Side-chain replacements in a minibinder against a bacterial lysozyme

The target is a bacterial lysozyme: MKTNKAGIDLIKRWEGCVLTCYLCPANIPTIGVGTTKGLTRSDVGKKTITMAEAERLLKEDLARFEADVTRLVKVPVNENQFSAMVSLAYNIGTGAFSSSTLLRLVNAKDYAGAAKQFDRWNKGGGKVLKGLVNRRNDEEALFRKPVAKAKA

The starting binder is an 89-residue helical miniprotein: SQKAKIKYLDNELMKLARYMYALFMVLGLPQQTDDFNEGIKISMEIKVLIKMLSPKMPKRKFRKIEKKAKKKLRKLARKLKEVKEKHEN

Backbone model:
Amino acid sequence: MKTNKAGIDLIKRWEGCVLTCYLCPANIPTIGVGTTKGLTRSDVGKKTITMAEAERLLKEDLARFEADVTRLVKVPVNENQFSAMVSLAYNIGTGAFSSSTLLRLVNAKDYAGAAKQFDRWNKGGGKVLKGLVNRRNDEEALFRKPVAKAKA
Amino acid sequence: SQKAKIKYLDNELMKLARYMYALFMVLGLPQQTDDFNEGIKISMEIKVLIKMLSPKMPKRKFRKIEKKAKKKLRKLARKLKEVKEKHEN
Repeated sequence: MKTNKAGIDLIKRWEGCVLTCYLCPANIPTIGVGTTKGLTRSDVGKKTITMAEAERLLKEDLARFEADVTRLVKVPVNENQFSAMVSLAYNIGTGAFSSSTLLRLVNAKDYAGAAKQFDRWNKGGGKVLKGLVNRRNDEEALFRKPVAKAKA
Repeated sequence: SQKAKIKYLDNELMKLARYMYALFMVLGLPQQTDDFNEGIKISMEIKVLIKMLSPKMPKRKFRKIEKKAKKKLRKLARKLKEVKEKHEN
């Protein structure tokens, strides 16, 4: 299963998407949606990519998280639920996701209970951060969003 | 020294860039916004100017580039103050 458009757009919204190489807060050359591979400090302010290339790189970066979520989820999930979980795992890491109450509730088919678990990751440095609160709320909303009935 | 001035400019840029990320996180603002993109653009322009500097370059040329970098540092700081005031409270 792949992250859908709503999931890609959500990740771009909160991670940002910058088409010219810049320096992230950890002082690492970065481009697109958080891509650091193959960049040097000399690229900062000079190397550019298109939006299409930024999205391609993001999809490449997501492949590992998609594989991890696919392996860890043992029950049926729709594309919105899958994409919300990929977005969460991308942000908090597969380790934290794999040990989460959210995953346990999903695997018990308690999707409503799982949806309530997104707000557990709203802190940085021991403090609740409004940016994480808002991001988790967007992810929860995606997880709860119905998928249109299959078109026959 | 010119070497120390380059390090000072790098340190100031790093502090402002880190502050920008923290500010947006505290205010609950997404990064896909005009304000964030403009902040990134200004920070990249500053980094390009700093990379043009060499400890051994002619003093007149060094000060010309240094002055431009400082002006853009003030512009970035002013931009972030405006974002804070617009969304604070």

The site is spread over several parts of the target. The binder's first helix rests on target Pro25 and on target Leu129, Gly131 and Leu132. The loop that follows runs along target Arg13, Trp14 and Glu15, and the second helix crosses target Val18, Tyr22 and Leu23 to reach target Arg41. All structures and binding outcomes here come from computational prediction, not measurement. Each step makes replacements in the working design, the best binder so far, and is judged against it.

1. The Gln31Leu + Met44Asn mutant is predicted to bind the target far more avidly than the starting design. In the second helix, Met44 lies against target Thr20 and Tyr22. Asn44 keeps the Tyr22 contact, meets target Gly45 and hydrogen bonds to the backbone of target Cys21. In the loop, Leu31 makes the same contacts as glutamine, with target Arg13 and Glu15. The new hydrogen bond is a plausible source of the gain, although neither replacement is tested alone. Both enter the working design.

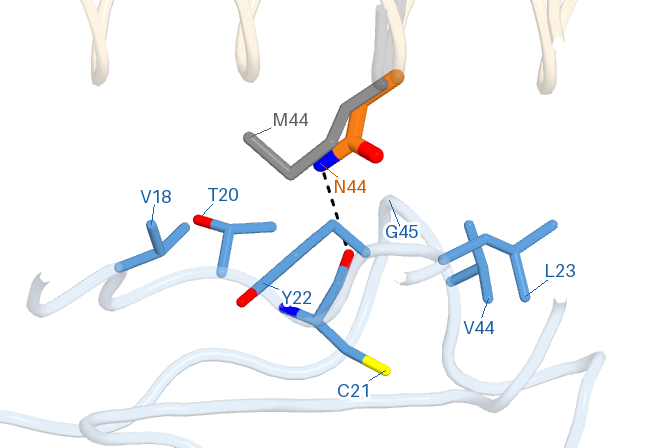
Met44Asn, with the old side chain in gray, the new one in orange, and target residues including Cys21, Tyr22 and Gly45 in blue. Throughout, dashed lines are the polar contacts of just the one model drawn; the discussion ignores those that don't recur across predictions.

2. Predicted binding after Met25Lys + Gln32Met is far worse than that of the working design. Binder Met25 normally nestles among target Leu129, Gly131 and Leu132, while binder Gln32 leans on target Lys12 and Arg13. The variant cannot be placed reliably, so its contacts are unknown. A charged lysine may suit the nonpolar patch poorly, but the two effects cannot be separated. Neither replacement is kept.

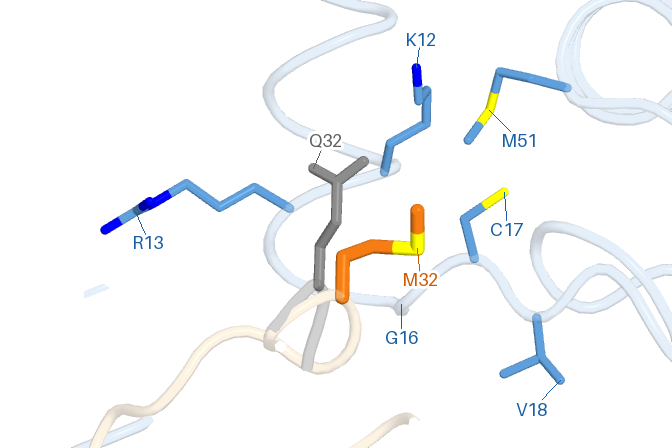
Gln32Met, laid onto the earlier design's pose, near target Lys12, Arg13 and Cys17.

3. Incorporating Lys47Ala is expected to boost affinity. Lys47, in the second helix, contacts target Leu23, and in the starting design it lies near the similarly charged target Arg41. Ala47 gives up the Leu23 contact, but its backbone hydrogen bonds to that arginine. Binder Met14 also shifts from target Pro25 to Leu23. Removing a long, positive side chain probably lets the arginine approach. Ala47 is carried forward.

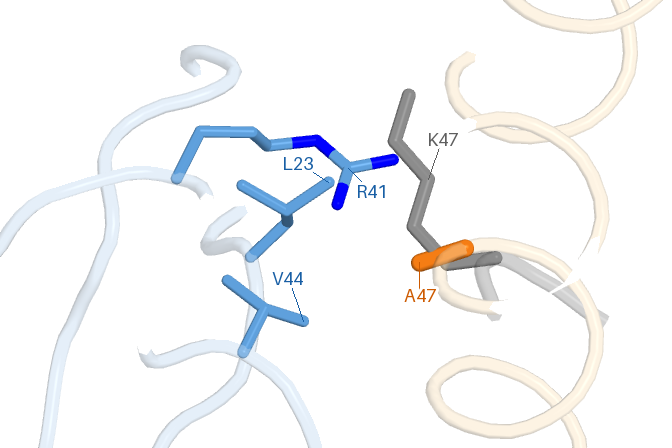
Lys47Ala beside target Leu23, Arg41 and Val44.

4. Computed affinity following Ala4Glu + Met25Gln + Leu29Ile is roughly maintained. Binder position 4 has no lasting contact, and position 29 only grazes target Trp14 with either side chain. Gln25 loses the methionine's packing, but keeps the backbone hydrogen bond with target Gly131 and adds one with target Lys130, which may compensate. The working design is unchanged.

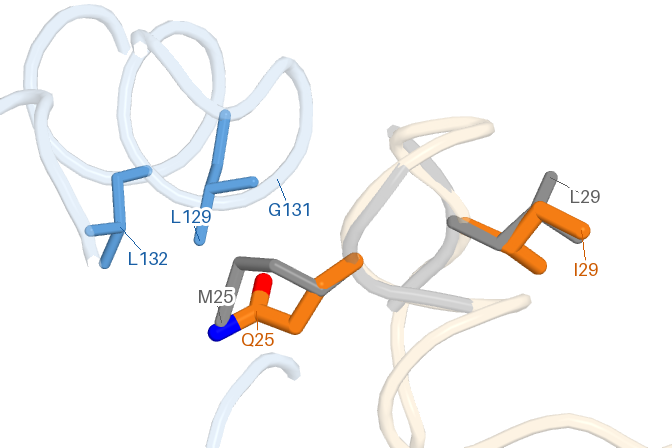
Met25Gln + Leu29Ile with target Leu129, Gly131 and Leu132.

5. With Arg18Tyr + Val26Gln + Ile40Met, the modelled binder appears to bind much less tightly. Each position keeps its target partners: Pro25 for position 18, a marginal touch on Lys130 for 26, and Val18 and Tyr22 for 40. Binder Met14 loses target Leu23, but the contacts do not explain so large a drop. All three are discarded.

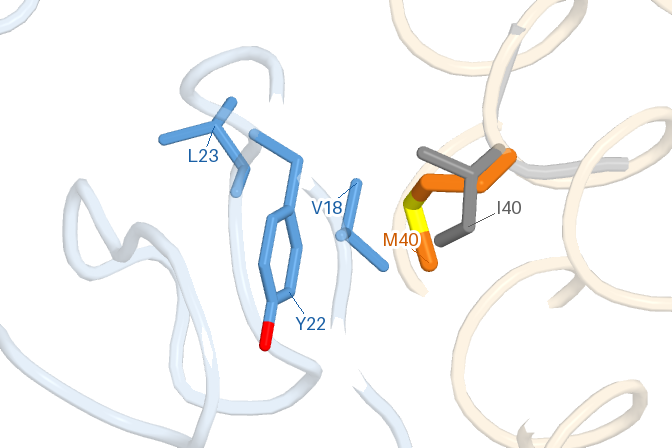
Ile40Met against target Val18, Tyr22 and Leu23.

6. The Ala17Ile + Lys51Val + Lys70Leu mutant is predicted to bind more avidly than the working design. Val51 lies against target Arg41 as the lysine does, but without a positive charge, which may ease repulsion. Ile17 brushes target Leu23, Cys24 and Pro25, whereas alanine brushes only the proline. Position 70, in the third helix, makes no steady contact. Binder Val48 now meets target Lys46, and binder Met14 returns from target Leu23 to Pro25. No single replacement can be credited, and all three are adopted.

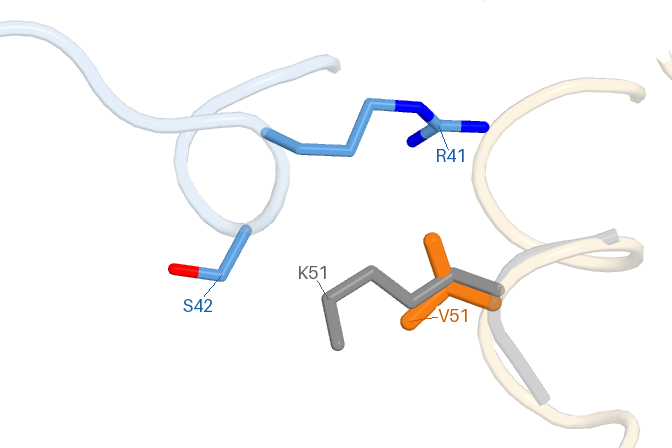
Lys51Val beside target Arg41 and Ser42.

7. Predicted binding after Val26Asn is on par with that of the working design. Valine at this first-helix position skims target Lys130, and asparagine skims both that residue and target Leu129. Such faint contacts probably contribute little, and Val26 stays.

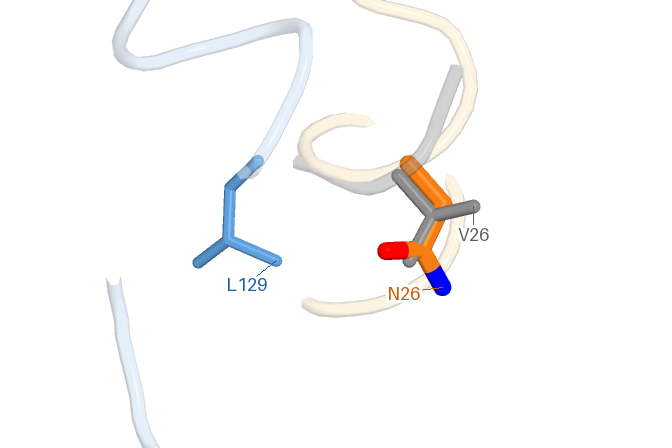
Val26Asn near target Leu129.

8. Incorporating Gln32Met + Gly39Asn is expected to reduce affinity sharply. In the working design, Gln32 contacts target Lys12 and Arg13, while Gly39, in the second helix, has no steady target partner. The variant yields no trustworthy complex to compare. A side chain at 39 might disturb the binder's own packing, but this is conjecture. The pair is dropped.

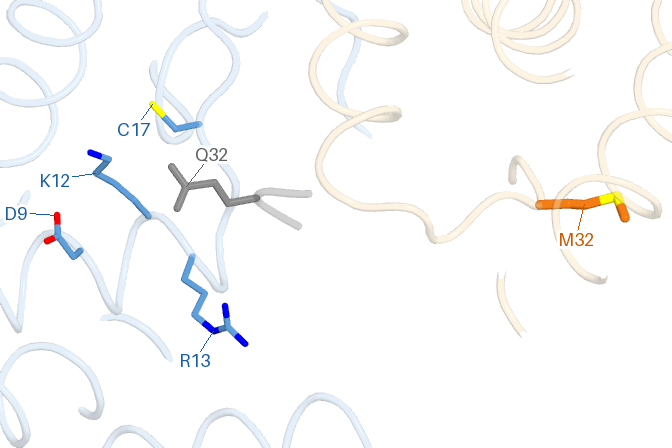
Gln32Met, laid onto the earlier design's pose, with target Asp9, Lys12, Arg13 and Cys17.

9. Computed affinity following Leu31Phe + Asn37Glu + Asn44Asp decreases. Phe31 preserves the leucine's contacts, and position 37 trades a light touch on target Val18 for one on target Cys17. Asp44 still meets target Tyr22 and Gly45 but loses the hydrogen bond to target Cys21, plausibly because a carboxylate, unlike an amide, cannot donate to a backbone carbonyl. Binder Ile40 also leaves target Val18, while binder Met25 gains a backbone bond with target Lys130. None of the three is retained.

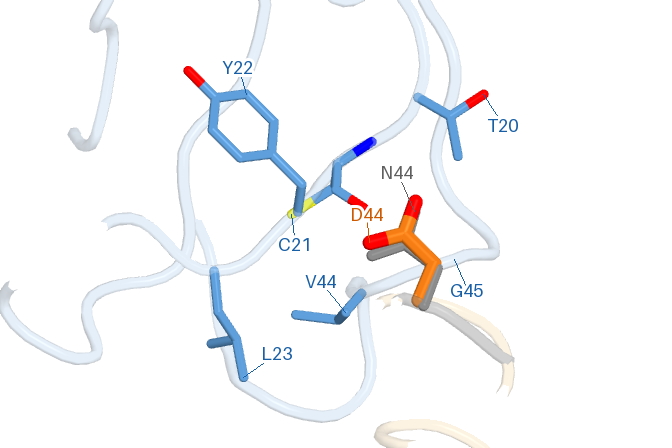
Asn44Asp among target Cys21, Tyr22 and Gly45.

10. With Arg18Met + Asn44Asp, the binder appears in the model to bind less tightly. Both positions keep their packing but lose a hydrogen bond to the target backbone, at Pro25 and Cys21 respectively. Binder Asp10 gains a salt bridge with target Arg41, but binder Ala47 and Val51 lose that arginine, and binder Val48 loses target Lys46. Both Asp44 variants thus fare worse, which suggests a need for a donor there without proving it. The working design stands.

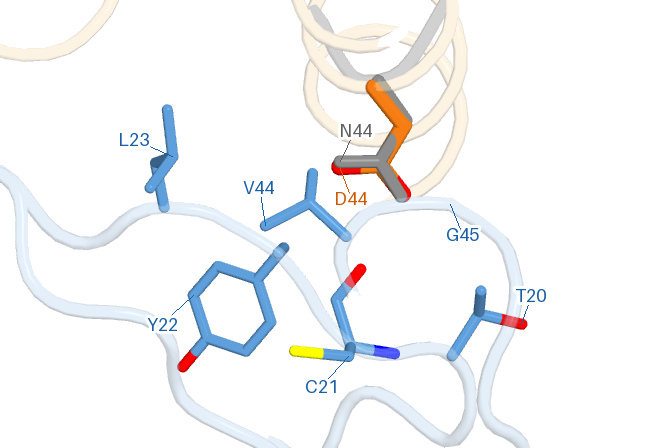
Asn44Asp with target Thr20, Cys21, Tyr22 and Gly45.

11. The Val26Ile + Gln32Met + Val51Gln mutant is predicted to bind much as the working design does. Met32 reproduces the glutamine's packing and its backbone bond with target Arg13, so the losses in steps 2 and 8 more likely involve Lys25 and Asn39 of the binder. Ile26 remains peripheral. Around target Arg41, a hydrogen bond from binder Gln51 and a salt bridge from binder Asp10 may offset the lost bond from binder Ala47. Nothing is carried forward.

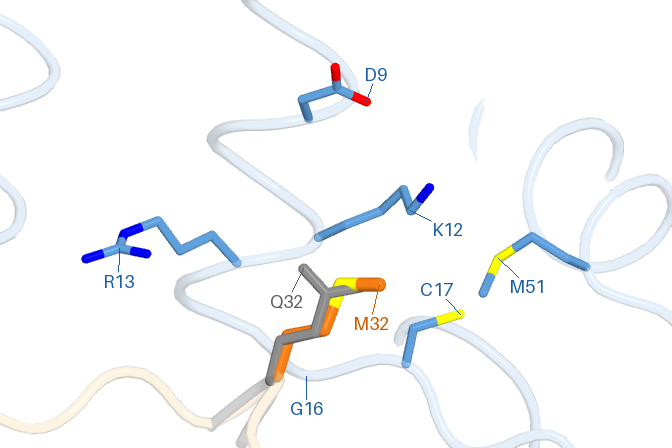
Gln32Met near target Lys12, Arg13 and Met51.

12. Modelled binding after Met25Gln + Asn37His is comparable to that of the working design. Gln25 again gives up nonpolar packing while holding the backbone bond with target Gly131. Where Asn37 only grazes target Val18, His37 hydrogen bonds to the backbone of target Cys17. Binder Gln32 also bonds to that cysteine and leaves target Lys12, and binder Ile40 loses target Val18. Gains and losses seem to cancel, and the pair is set aside.

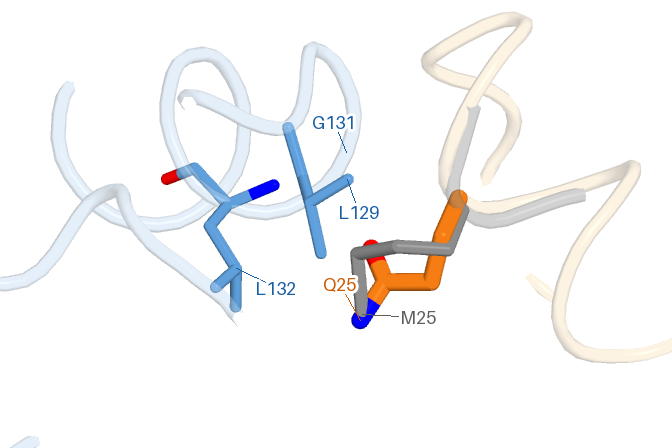
Met25Gln against target Leu129, Gly131 and Leu132.

13. Incorporating Pro30Ile is expected to reduce affinity greatly. Binder Pro30 sits against target Arg13 and Trp14, and with isoleucine no dependable binding arrangement emerges. Proline restricts backbone rotation, so it probably shapes the loop for the hydrogen bonds that positions 31 and 32 make with target Arg13. Pro30 stays.

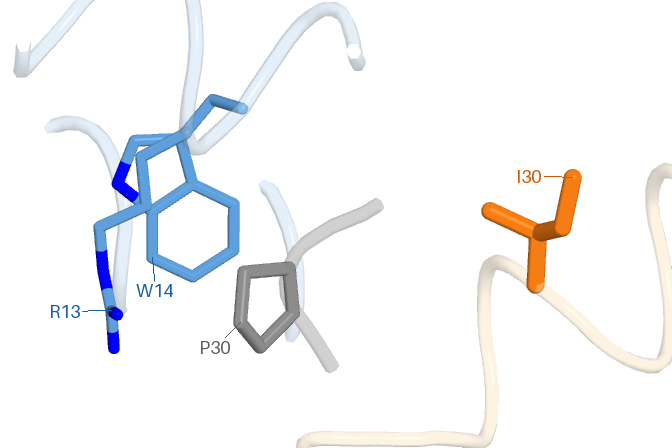
Pro30Ile, laid onto the earlier design's pose, beside target Arg13 and Trp14.

14. Computed affinity following Val26Arg + Val51Leu is essentially maintained. Arg26, like valine, scarcely reaches target Lys130. Leu51 keeps the contact with target Arg41 and extends to target Ser42, so there seems to be room for a larger side chain but little reward. Both valines remain.

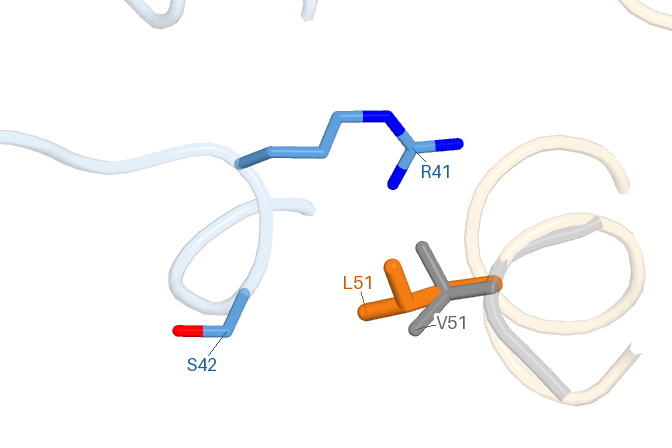
Val51Leu beside target Arg41 and Ser42.

15. With Met14Leu + Leu27Glu, the modelled binder appears to bind about as tightly. Leu14 covers target Pro25 and Asn27 just as methionine does, and position 27 stays at the fringe, near target Lys130. Binder Ile17 settles more closely on target Pro25 without evident benefit. Neither replacement is taken up.

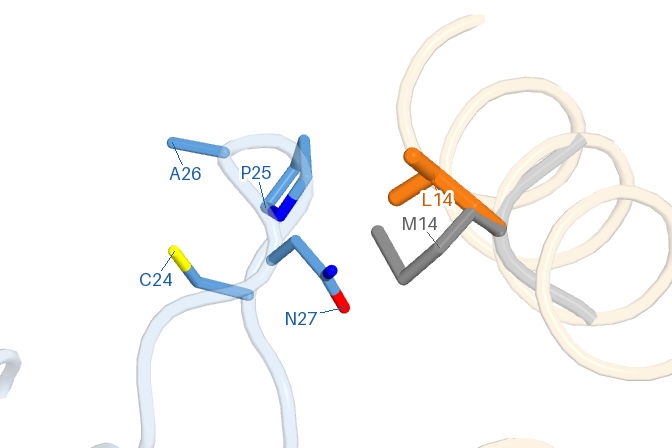
Met14Leu with target Cys24, Pro25, Ala26 and Asn27.

16. The Gln32Tyr mutant is predicted to bind about as well as the working design. Tyr32 retains the contacts with target Lys12 and Arg13, including the backbone bond, and also reaches target Cys17 and Met51. The extra packing brings no clear gain, which suggests that the backbone matters more here than the side chain. Gln32 is kept.

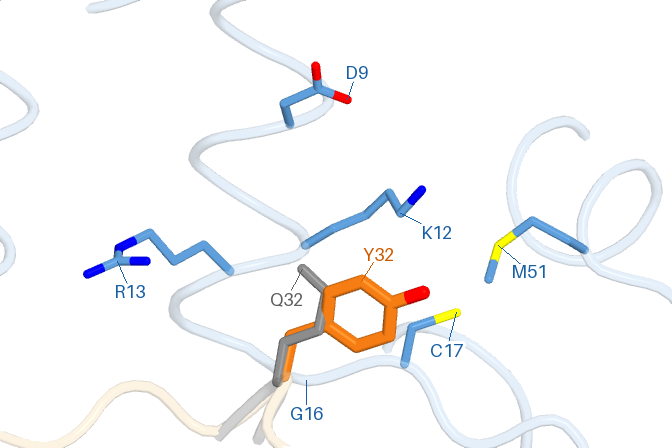
Gln32Tyr among target Lys12, Arg13, Cys17 and Met51.

The best design overall is that of step 6, which carries Ala17Ile + Gln31Leu + Met44Asn + Lys47Ala + Lys51Val + Lys70Leu. It is predicted to bind far better than the start, and its interface is modelled with confidence.

Its sequence is: SQKAKIKYLDNELMKLIRYMYALFMVLGLPLQTDDFNEGIKISNEIAVLIVMLSPKMPKRKFRKIEKKALKKLRKLARKLKEVKEKHEN

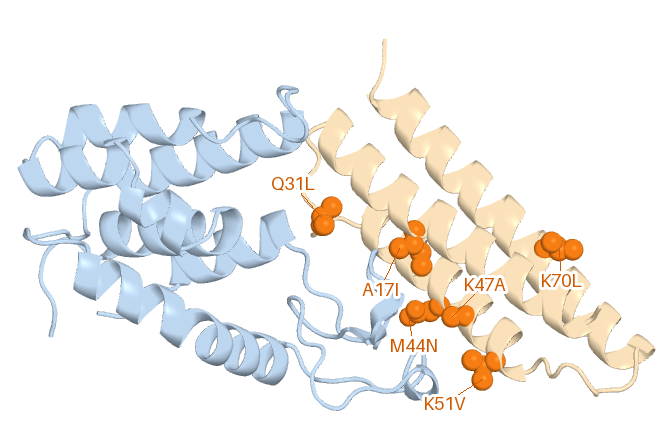
The final complex, with the target in pale blue, the binder in pale orange, and side chains that differ from the start as orange spheres.

Against this target, the predictions favor a binder that hydrogen bonds to exposed backbone and packs around those bonds. In the loop, they favor proline at 30, against target Arg13 and Trp14. Positions 31 and 32 bond through their own backbone, and 32 accepts glutamine, methionine or tyrosine.

In the first helix, the favored design surrounds target Pro25 with binder Met14, Arg18 and Tyr21, the arginine donating a hydrogen bond. Position 25 takes an uncharged methionine or glutamine beside target Gly131, while positions 26 and 27 appear permissive. In the second helix, the predictions favor isoleucine at 40, on target Val18 and Tyr22, and a short amide donor at 44 for target Cys21. Near target Arg41, they favor alanine at 47 and an uncharged side chain at 51.

The clearest things to avoid are isoleucine in place of binder Pro30 and lysine at 47. Aspartate at 44, lysine at 25, asparagine at 39 and the combination Arg18Tyr + Val26Gln + Ile40Met also accompany weaker predicted binding, although none of these replacements is tested alone.